User: The target is a bacterial phosphoribosylglycinamide formyltransferase.

Target sequence: MLNLGFLSSHSGSNVQAIIDNVASGKLRANLCALVSNNSHAFVLERAKKANIPAFHISSHNYADPEKKIIEVFNEHNVNTVILAGYMKKVSADLIHNFSNRVLNIHPALLPKFGGEGMFGSNVHKAVIEAGEKTSGATIHLVTPNYDDGKILNQMTVPVLDNDTPETLAKRVLEIEHILYTDTLIKIANGEILIP

Starting nanobody, numbered sequentially: QVQLVESGGGSVQAGGSLRLSCAASGTIDDIDGMGWFRQAPGKEREGVAALHTFRGYTYYADSVKGRFTVSLDNAKNTVYLQMNSLKPEDTALYYCAAVLEWVGDRLVEKDVDYWGQGTQVTVSA

A model of the two together, with the target as the first chain:
């Protein structure tokens, strides 16, 4: 049984997609806790509306915010950590505390367009500048080096001749909302194996 | 906690270049973003450029886009500001800034957790 703990910094549209699919019965999972490092993040409102325990945890209110995240997730029986637009780096300690069951979504077809600086709109700029005909999103396990983790699932979109980083980003985001839930369903069904 | 030490300021003719450095020390693992602010005489301090230390996301003020580049050397915990095609209006005291939580699209002065002492840049006509 998946017991999900979320880390998210901003609007949390990927989190909302997972919430909706649990509510409809498409995904069988427990939504155990959500943490943001941003007290004004809209994702906190999404969590509250869905009756998910929601916490602001950052360097502004805790001397060791990551230790507090681990404590909160353990108190809420989290067994799987979902990164969804989380801007802060998670440590090896957090990853190992959750048995390497830390998932992330990257808005490109890893292993291409990963690594330093490849975040947000920079990814889509790089894809377009490289002349790629396809792009997409990747769900992967997180390691201390982030991009080296096992690829769990991918979904592709076309890159159109007249794309801007903004139009490509929107197209990729649409499939991100599908991909995270599809991947979690496959993990819950045993079709994708994680630690 | 965190200390920021700037260097590289000085005087240059219009059209010239300078590179500012800001070395960070102390409890630097918690820093989300680093960047540069400037204050010209008689004006308010304004954000110039910033970089997210983990994600590599960058921000530039419109007045410096295409002329200034912010970068980070993770091994030295040093952020740089490469300033090209300098203009007299770039004359200012330049401050290194660091935030523990980067929560917007740019660094704003009220959210800065640590400041450097400032380094003077003077651009002659």

Advisor: Every structure and outcome discussed here is computed rather than measured.

User: The binder's Glu101, in CDR3, hydrogen-bonds to target Asn37 and the Ser59 backbone, touches Ser58 and His60, and forms a salt bridge with Lys88. Would you keep E101D or drop it?

Advisor: Either way; predicted binding hardly shifts. Asp101 loses the salt bridge and His60 contact, but new hydrogen bonds, including another to target Ser59, may compensate. The starting sequence remains the working design.

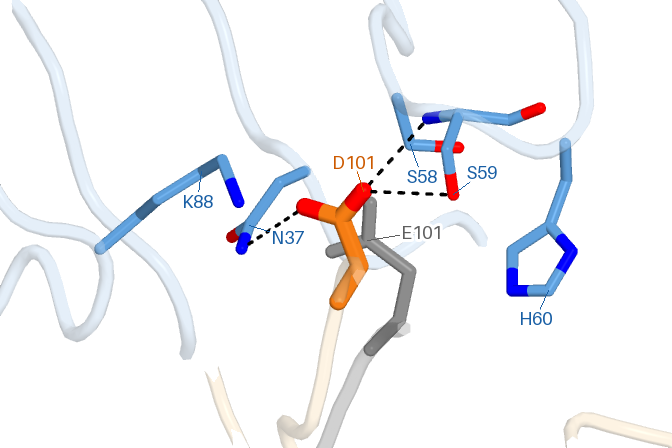
E101D beside target Asn37, Ser59 and Lys88, with the old side chain gray, the new one orange and target residues blue. Only one of the repeated predictions is pictured each time, with dashes for its possible hydrogen bonds; only those that persist from model to model count as bonds in the text.

User: Binder Asp30 grazes target Ser59 and Lys88, while Arg55 hydrogen-bonds to the target's Tyr86 backbone and rests against Phe119. Statement: D30N with R55S would impair recognition. True?

Advisor: True, predicted recognition is severely impaired, and no reliable pose emerges. Serine may be too short to reach Tyr86, though this design cannot separate the edits.

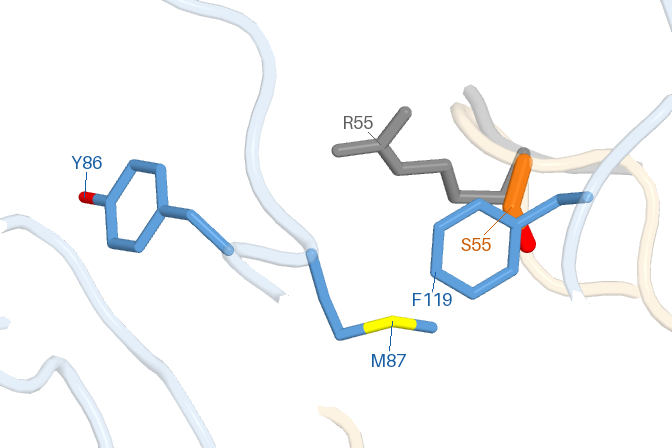
R55S overlaid on the earlier pose, near target Tyr86, Met87 and Phe119.

User: Next to Arg55, binder Gly56 only brushes target Gly117. Is R55D with G56A something I'd regret ordering?

Advisor: Probably; predicted binding gets far worse, with no convincing pose. Aspartate cannot donate arginine's hydrogen bond to a backbone carbonyl, which may be part of the cause.

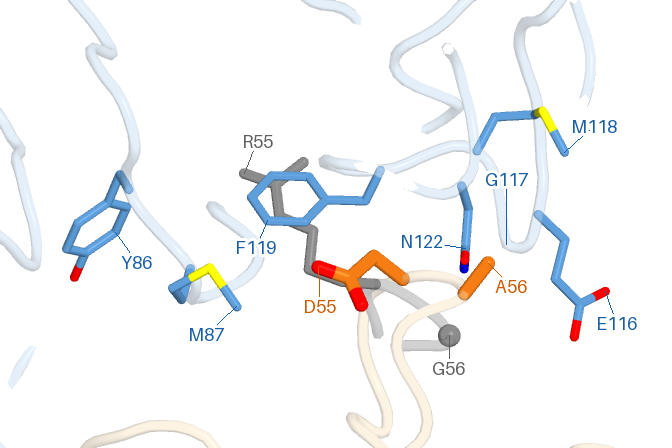
R55D and G56A overlaid on the earlier pose, near target Tyr86, Gly117 and Phe119.

User: So if I introduce G56R alone at that lightly touching glycine, does binding go down?

Advisor: No, it goes up in the prediction. Arg56 lies against target Glu116 and Gly117 and forms a salt bridge with Glu116, while binder Tyr57 gains contact with target Met87. The new charge pair is the likely benefit. G56R joins the working design.

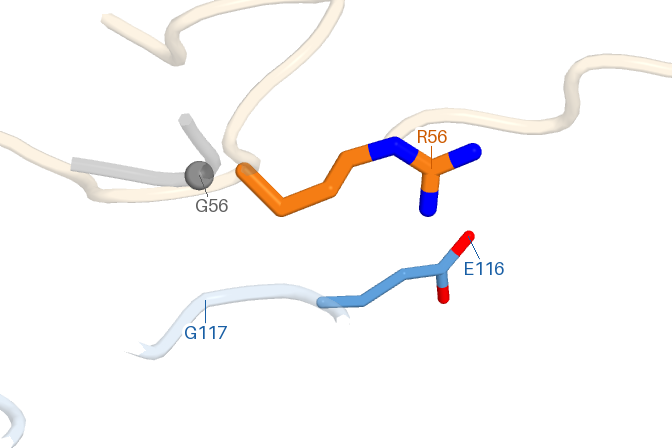
G56R beside target Glu116 and Gly117.

User: In the binder's CDR1, Asp30 grazes target Lys88 and Asp32 forms a salt bridge with it. With D30N and D32S, does the binder become less sticky?

Advisor: No, it is predicted to become stickier. Asn30 touches target Ser59 and makes a backbone hydrogen bond with Lys88, while Ser32 hardly reaches that lysine. The lost salt bridge may be dispensable because binder Glu101 already pairs with Lys88. Both edits carry forward.

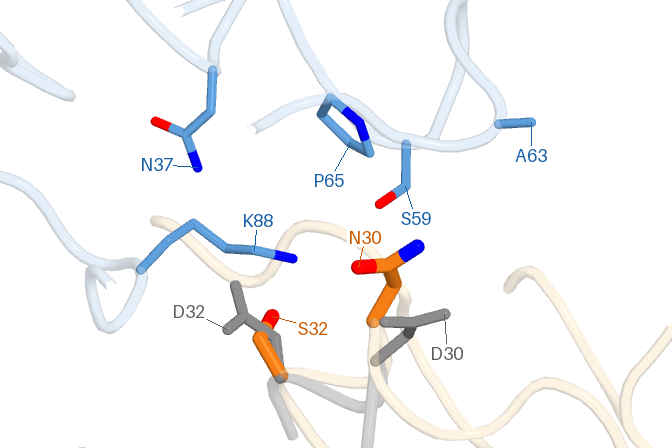
D30N and D32S near target Ser59 and Lys88.

User: Binder Phe54 sits against target Lys88, Lys89 and Tyr146, Arg55 holds the target's Tyr86 backbone, and Glu101 bonds to target Asn37, Ser59 and Lys88. Would you keep or drop a design with F54I, R55K and E101T?

Advisor: Drop it; predicted binding suffers badly, and no dependable pose remains. Each replacement has less reach, so several contacts may fail together.

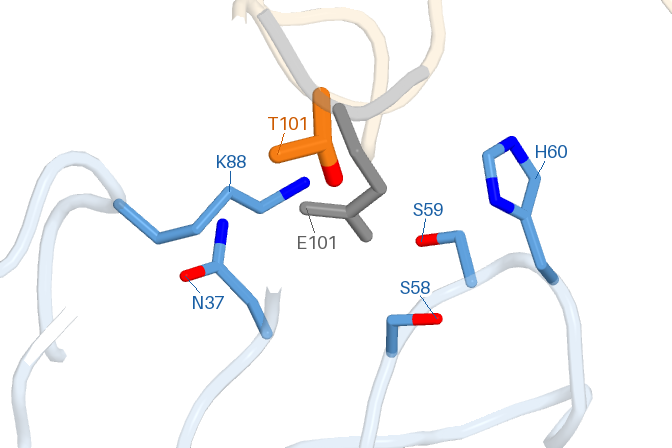
E101T overlaid on the earlier pose, near target Asn37, Ser59 and Lys88.

User: Binder Tyr57 touches target Met87 and Phe119, and Phe54 has the contacts just described. Statement: F54I with Y57T would impair recognition. True?

Advisor: True, modelled recognition falls sharply, without a trustworthy pose. Small branched side chains probably cannot cover the surface these aromatic rings do, though either edit could be responsible.

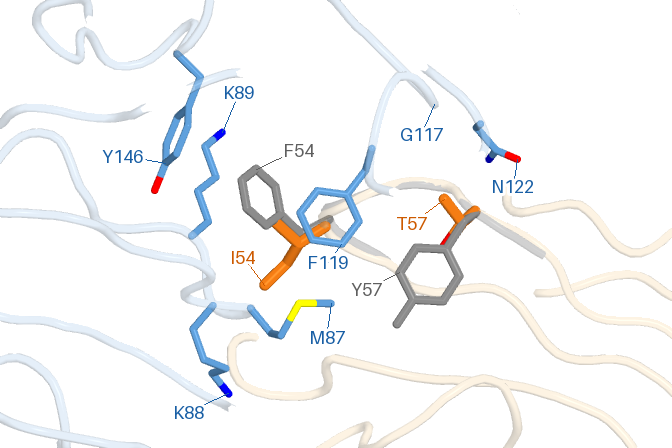
F54I and Y57T overlaid on the earlier pose, near target Met87, Lys88, Phe119 and Tyr146.

User: Is F54Q alone, replacing the ring against target Lys88, Lys89 and Tyr146, something I'd regret ordering?

Advisor: Probably; predicted binding gets much worse, and the pose is uncertain. This single edit suggests that the target's tyrosine and the hydrocarbon stems of its lysines favor a broad, nonpolar ring.

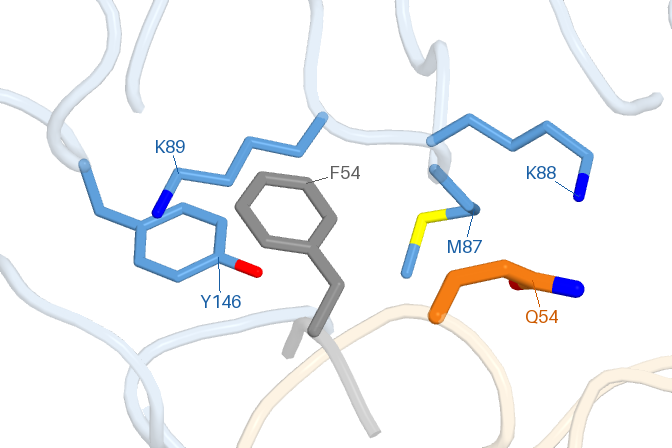
F54Q beside target Lys88, Lys89 and Tyr146.

User: Binder Val103 touches target Asn38 and makes a backbone hydrogen bond with His10, while Arg55 still engages target Tyr86 and Phe119. If I introduce R55M and V103Q, does binding go down?

Advisor: Yes, it drops steeply in the prediction. Met55 rests on target Met87 and Phe119 without bonding to Tyr86, and Gln103 keeps target Asn38 but loses the His10 bond. Binder Asn30 also loses its bond to Lys88. Nonpolar contact apparently cannot make up for these hydrogen bonds.

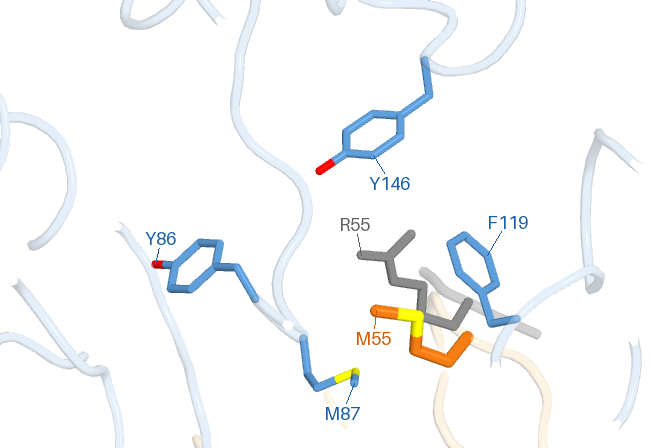
R55M beside target Tyr86, Met87 and Phe119.

User: Y57F and V103L change the residues lying against target Met87, Phe119 and Asn38. Does the binder become less sticky?

Advisor: No, it is expected to become stickier. Phe57 still touches target Met87 and Phe119, so the hydroxyl seems unnecessary. Leu103 keeps target Asn38, although the His10 bond is absent here. These contacts don't explain the gain. Both edits enter the working design.

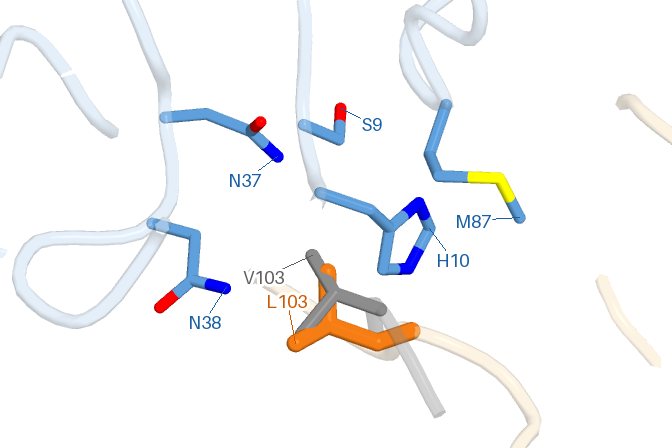
V103L near target His10, Asn38 and Met87.

User: Binder Val99, Gly104 and Asp105, all in CDR3, make no lasting contact with the target. Would you keep or drop V99I, G104E and D105E together?

Advisor: Keep them; predicted binding improves, making this the working design. Of the new residues, only Glu104 even grazes the target, at His10. Binder Arg55 and Leu103 gain contact with target Met87, though Arg55 loses a backbone bond to Gly117. The benefit may be indirect, through the loop's shape.

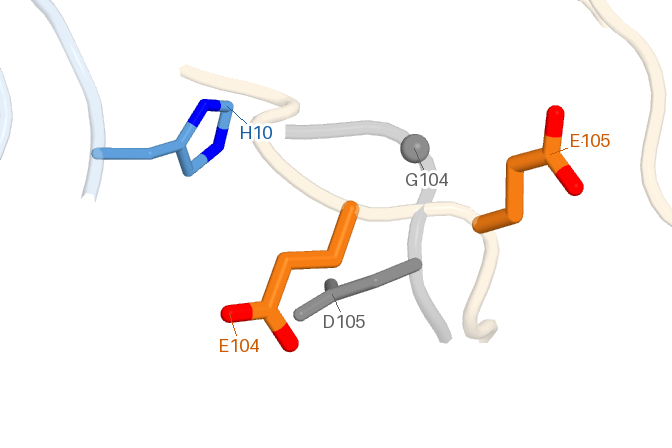
G104E and D105E with target His10.

User: Binder Asp113 hydrogen-bonds to target His60, and Glu101 still links target Asn37, Ser59 and Lys88. Statement: E101Q with D113N would impair recognition. True?

Advisor: True, predicted recognition is greatly impaired, with no credible pose. The amides preserve size but remove charge, suggesting that at least one of these acids matters near target Lys88 and His60.

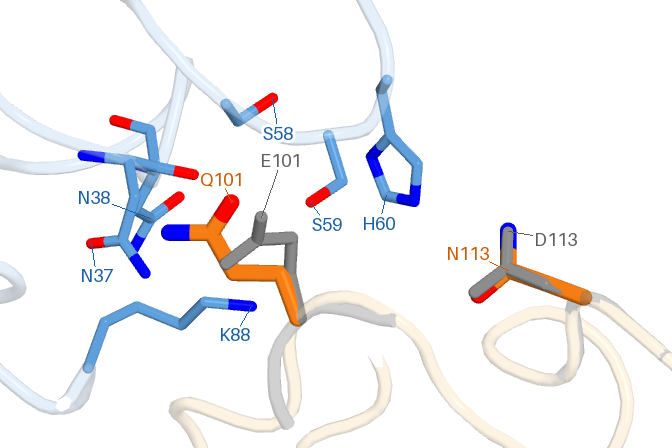
E101Q and D113N overlaid on the earlier pose, near target Asn37, His60 and Lys88.

User: Binder Ser32 skims target Lys88, Leu100 touches target Ser59 and His60 and makes a backbone bond with Lys88, and Asp113 bonds to that same histidine. Would I regret ordering S32L, L100I and D113Y together?

Advisor: Probably; computed binding gets far worse, and the binder cannot be placed reliably. Added bulk, altered branching or loss of the His60 bond could each contribute.

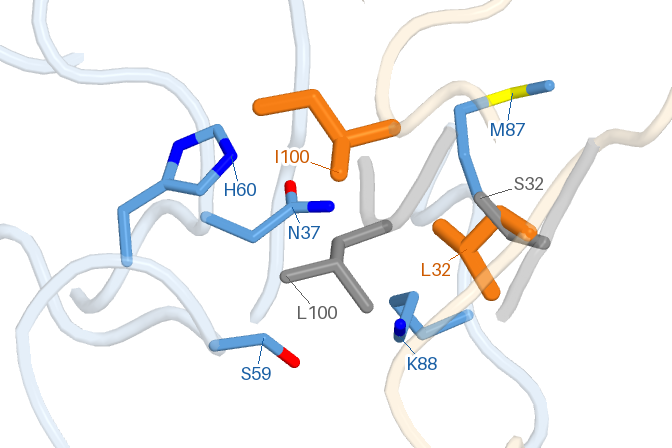
L100I and S32L overlaid on the earlier pose, near target Ser59, His60 and Lys88.

User: Binder Arg56 pairs with target Glu116, and Glu101 with target Lys88. So if I introduce R56G and E101D, does binding go down?

Advisor: Yes, predicted binding drops. Gly56 has no stable contact, while Asp101 keeps the hydrogen bonds and salt bridge but fits less closely. Binder Asn30 and Leu100 also lose contacts. Since E101D alone is roughly neutral in the starting design, losing Arg56 is the likelier cause.

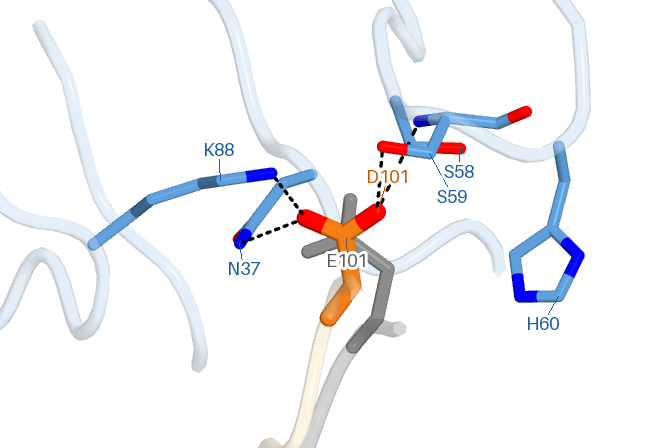
E101D beside target Asn37, Ser59, His60 and Lys88.

User: Binder Leu103 now touches target Asn38 and Met87 and has the backbone bond to His10, while Asp113 holds target His60. With L103F and D113S, does the binder become less sticky?

Advisor: Yes, far less sticky by prediction, with no well-defined pose. The ring may crowd its site, or serine may fail to reach His60; neither edit is tested alone.

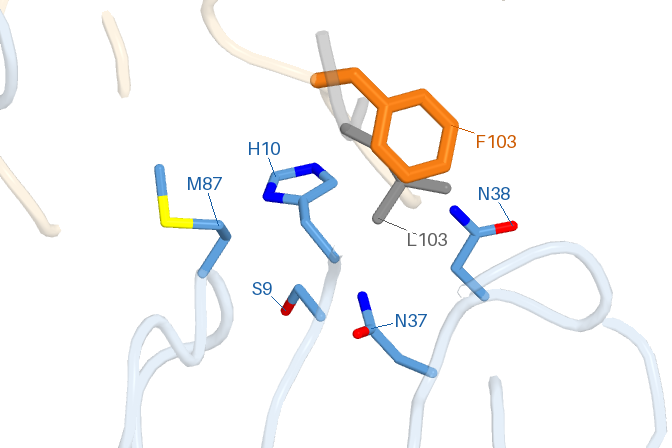
L103F near target His10, Asn38 and Met87.

User: Binder Arg55 bonds to the target's Tyr86 backbone and lies along Met87 and Phe119. Would you keep R55S alone or drop it?

Advisor: Drop it; predicted binding suffers heavily. Ser55 keeps target Phe119 and gains a backbone hydrogen bond with Asn122, but loses Tyr86 and Met87. Binder Asn30 and Arg56 lose contacts too. Arginine's combination of reach and hydrogen bonding appears hard to replace.

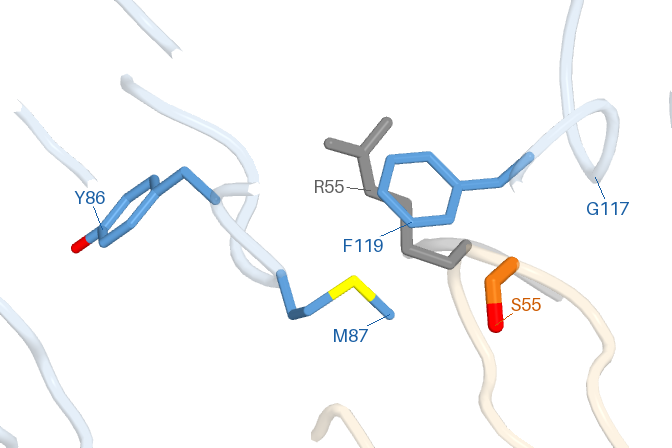
R55S beside target Tyr86, Met87 and Phe119.

User: Which design is best overall?

Advisor: The working design carrying D30N, D32S, G56R, Y57F, V99I, V103L, G104E and D105E. Its interface is confidently modelled, and its predicted binding is far better than the starting nanobody's.

Final sequence: QVQLVESGGGSVQAGGSLRLSCAASGTIDNISGMGWFRQAPGKEREGVAALHTFRRFTYYADSVKGRFTVSLDNAKNTVYLQMNSLKPEDTALYYCAAILEWLEERLVEKDVDYWGQGTQVTVSA

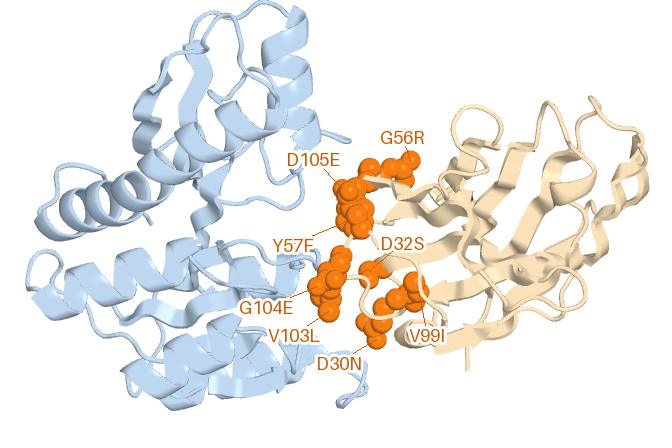
The final complex, with the target pale blue, the binder pale orange and side chains that differ from the start as orange spheres.

User: What does this target want from a binder?

Advisor: In CDR2, the predictions favor an aromatic Phe54 against target Lys88, Lys89 and Tyr146, a long hydrogen-bonding Arg55 reaching the target's Tyr86 backbone, and a positive Arg56 facing target Glu116. A ring at binder position 57 suits target Met87.

In CDR3, they favor an acid at 101 for target Asn37, Ser59 and Lys88, Leu100 and Asp113 beside target His60, and an aliphatic Leu103 against target Asn38 and Met87. In CDR1, neutral Asn30 and Ser32 together are preferred to the aspartates.

They argue most directly against replacing Phe54 or Arg55. Removing the acids at 101 and 113, or adding bulk at 32 or a ring at 103, also looks risky, though that evidence comes only from combined edits.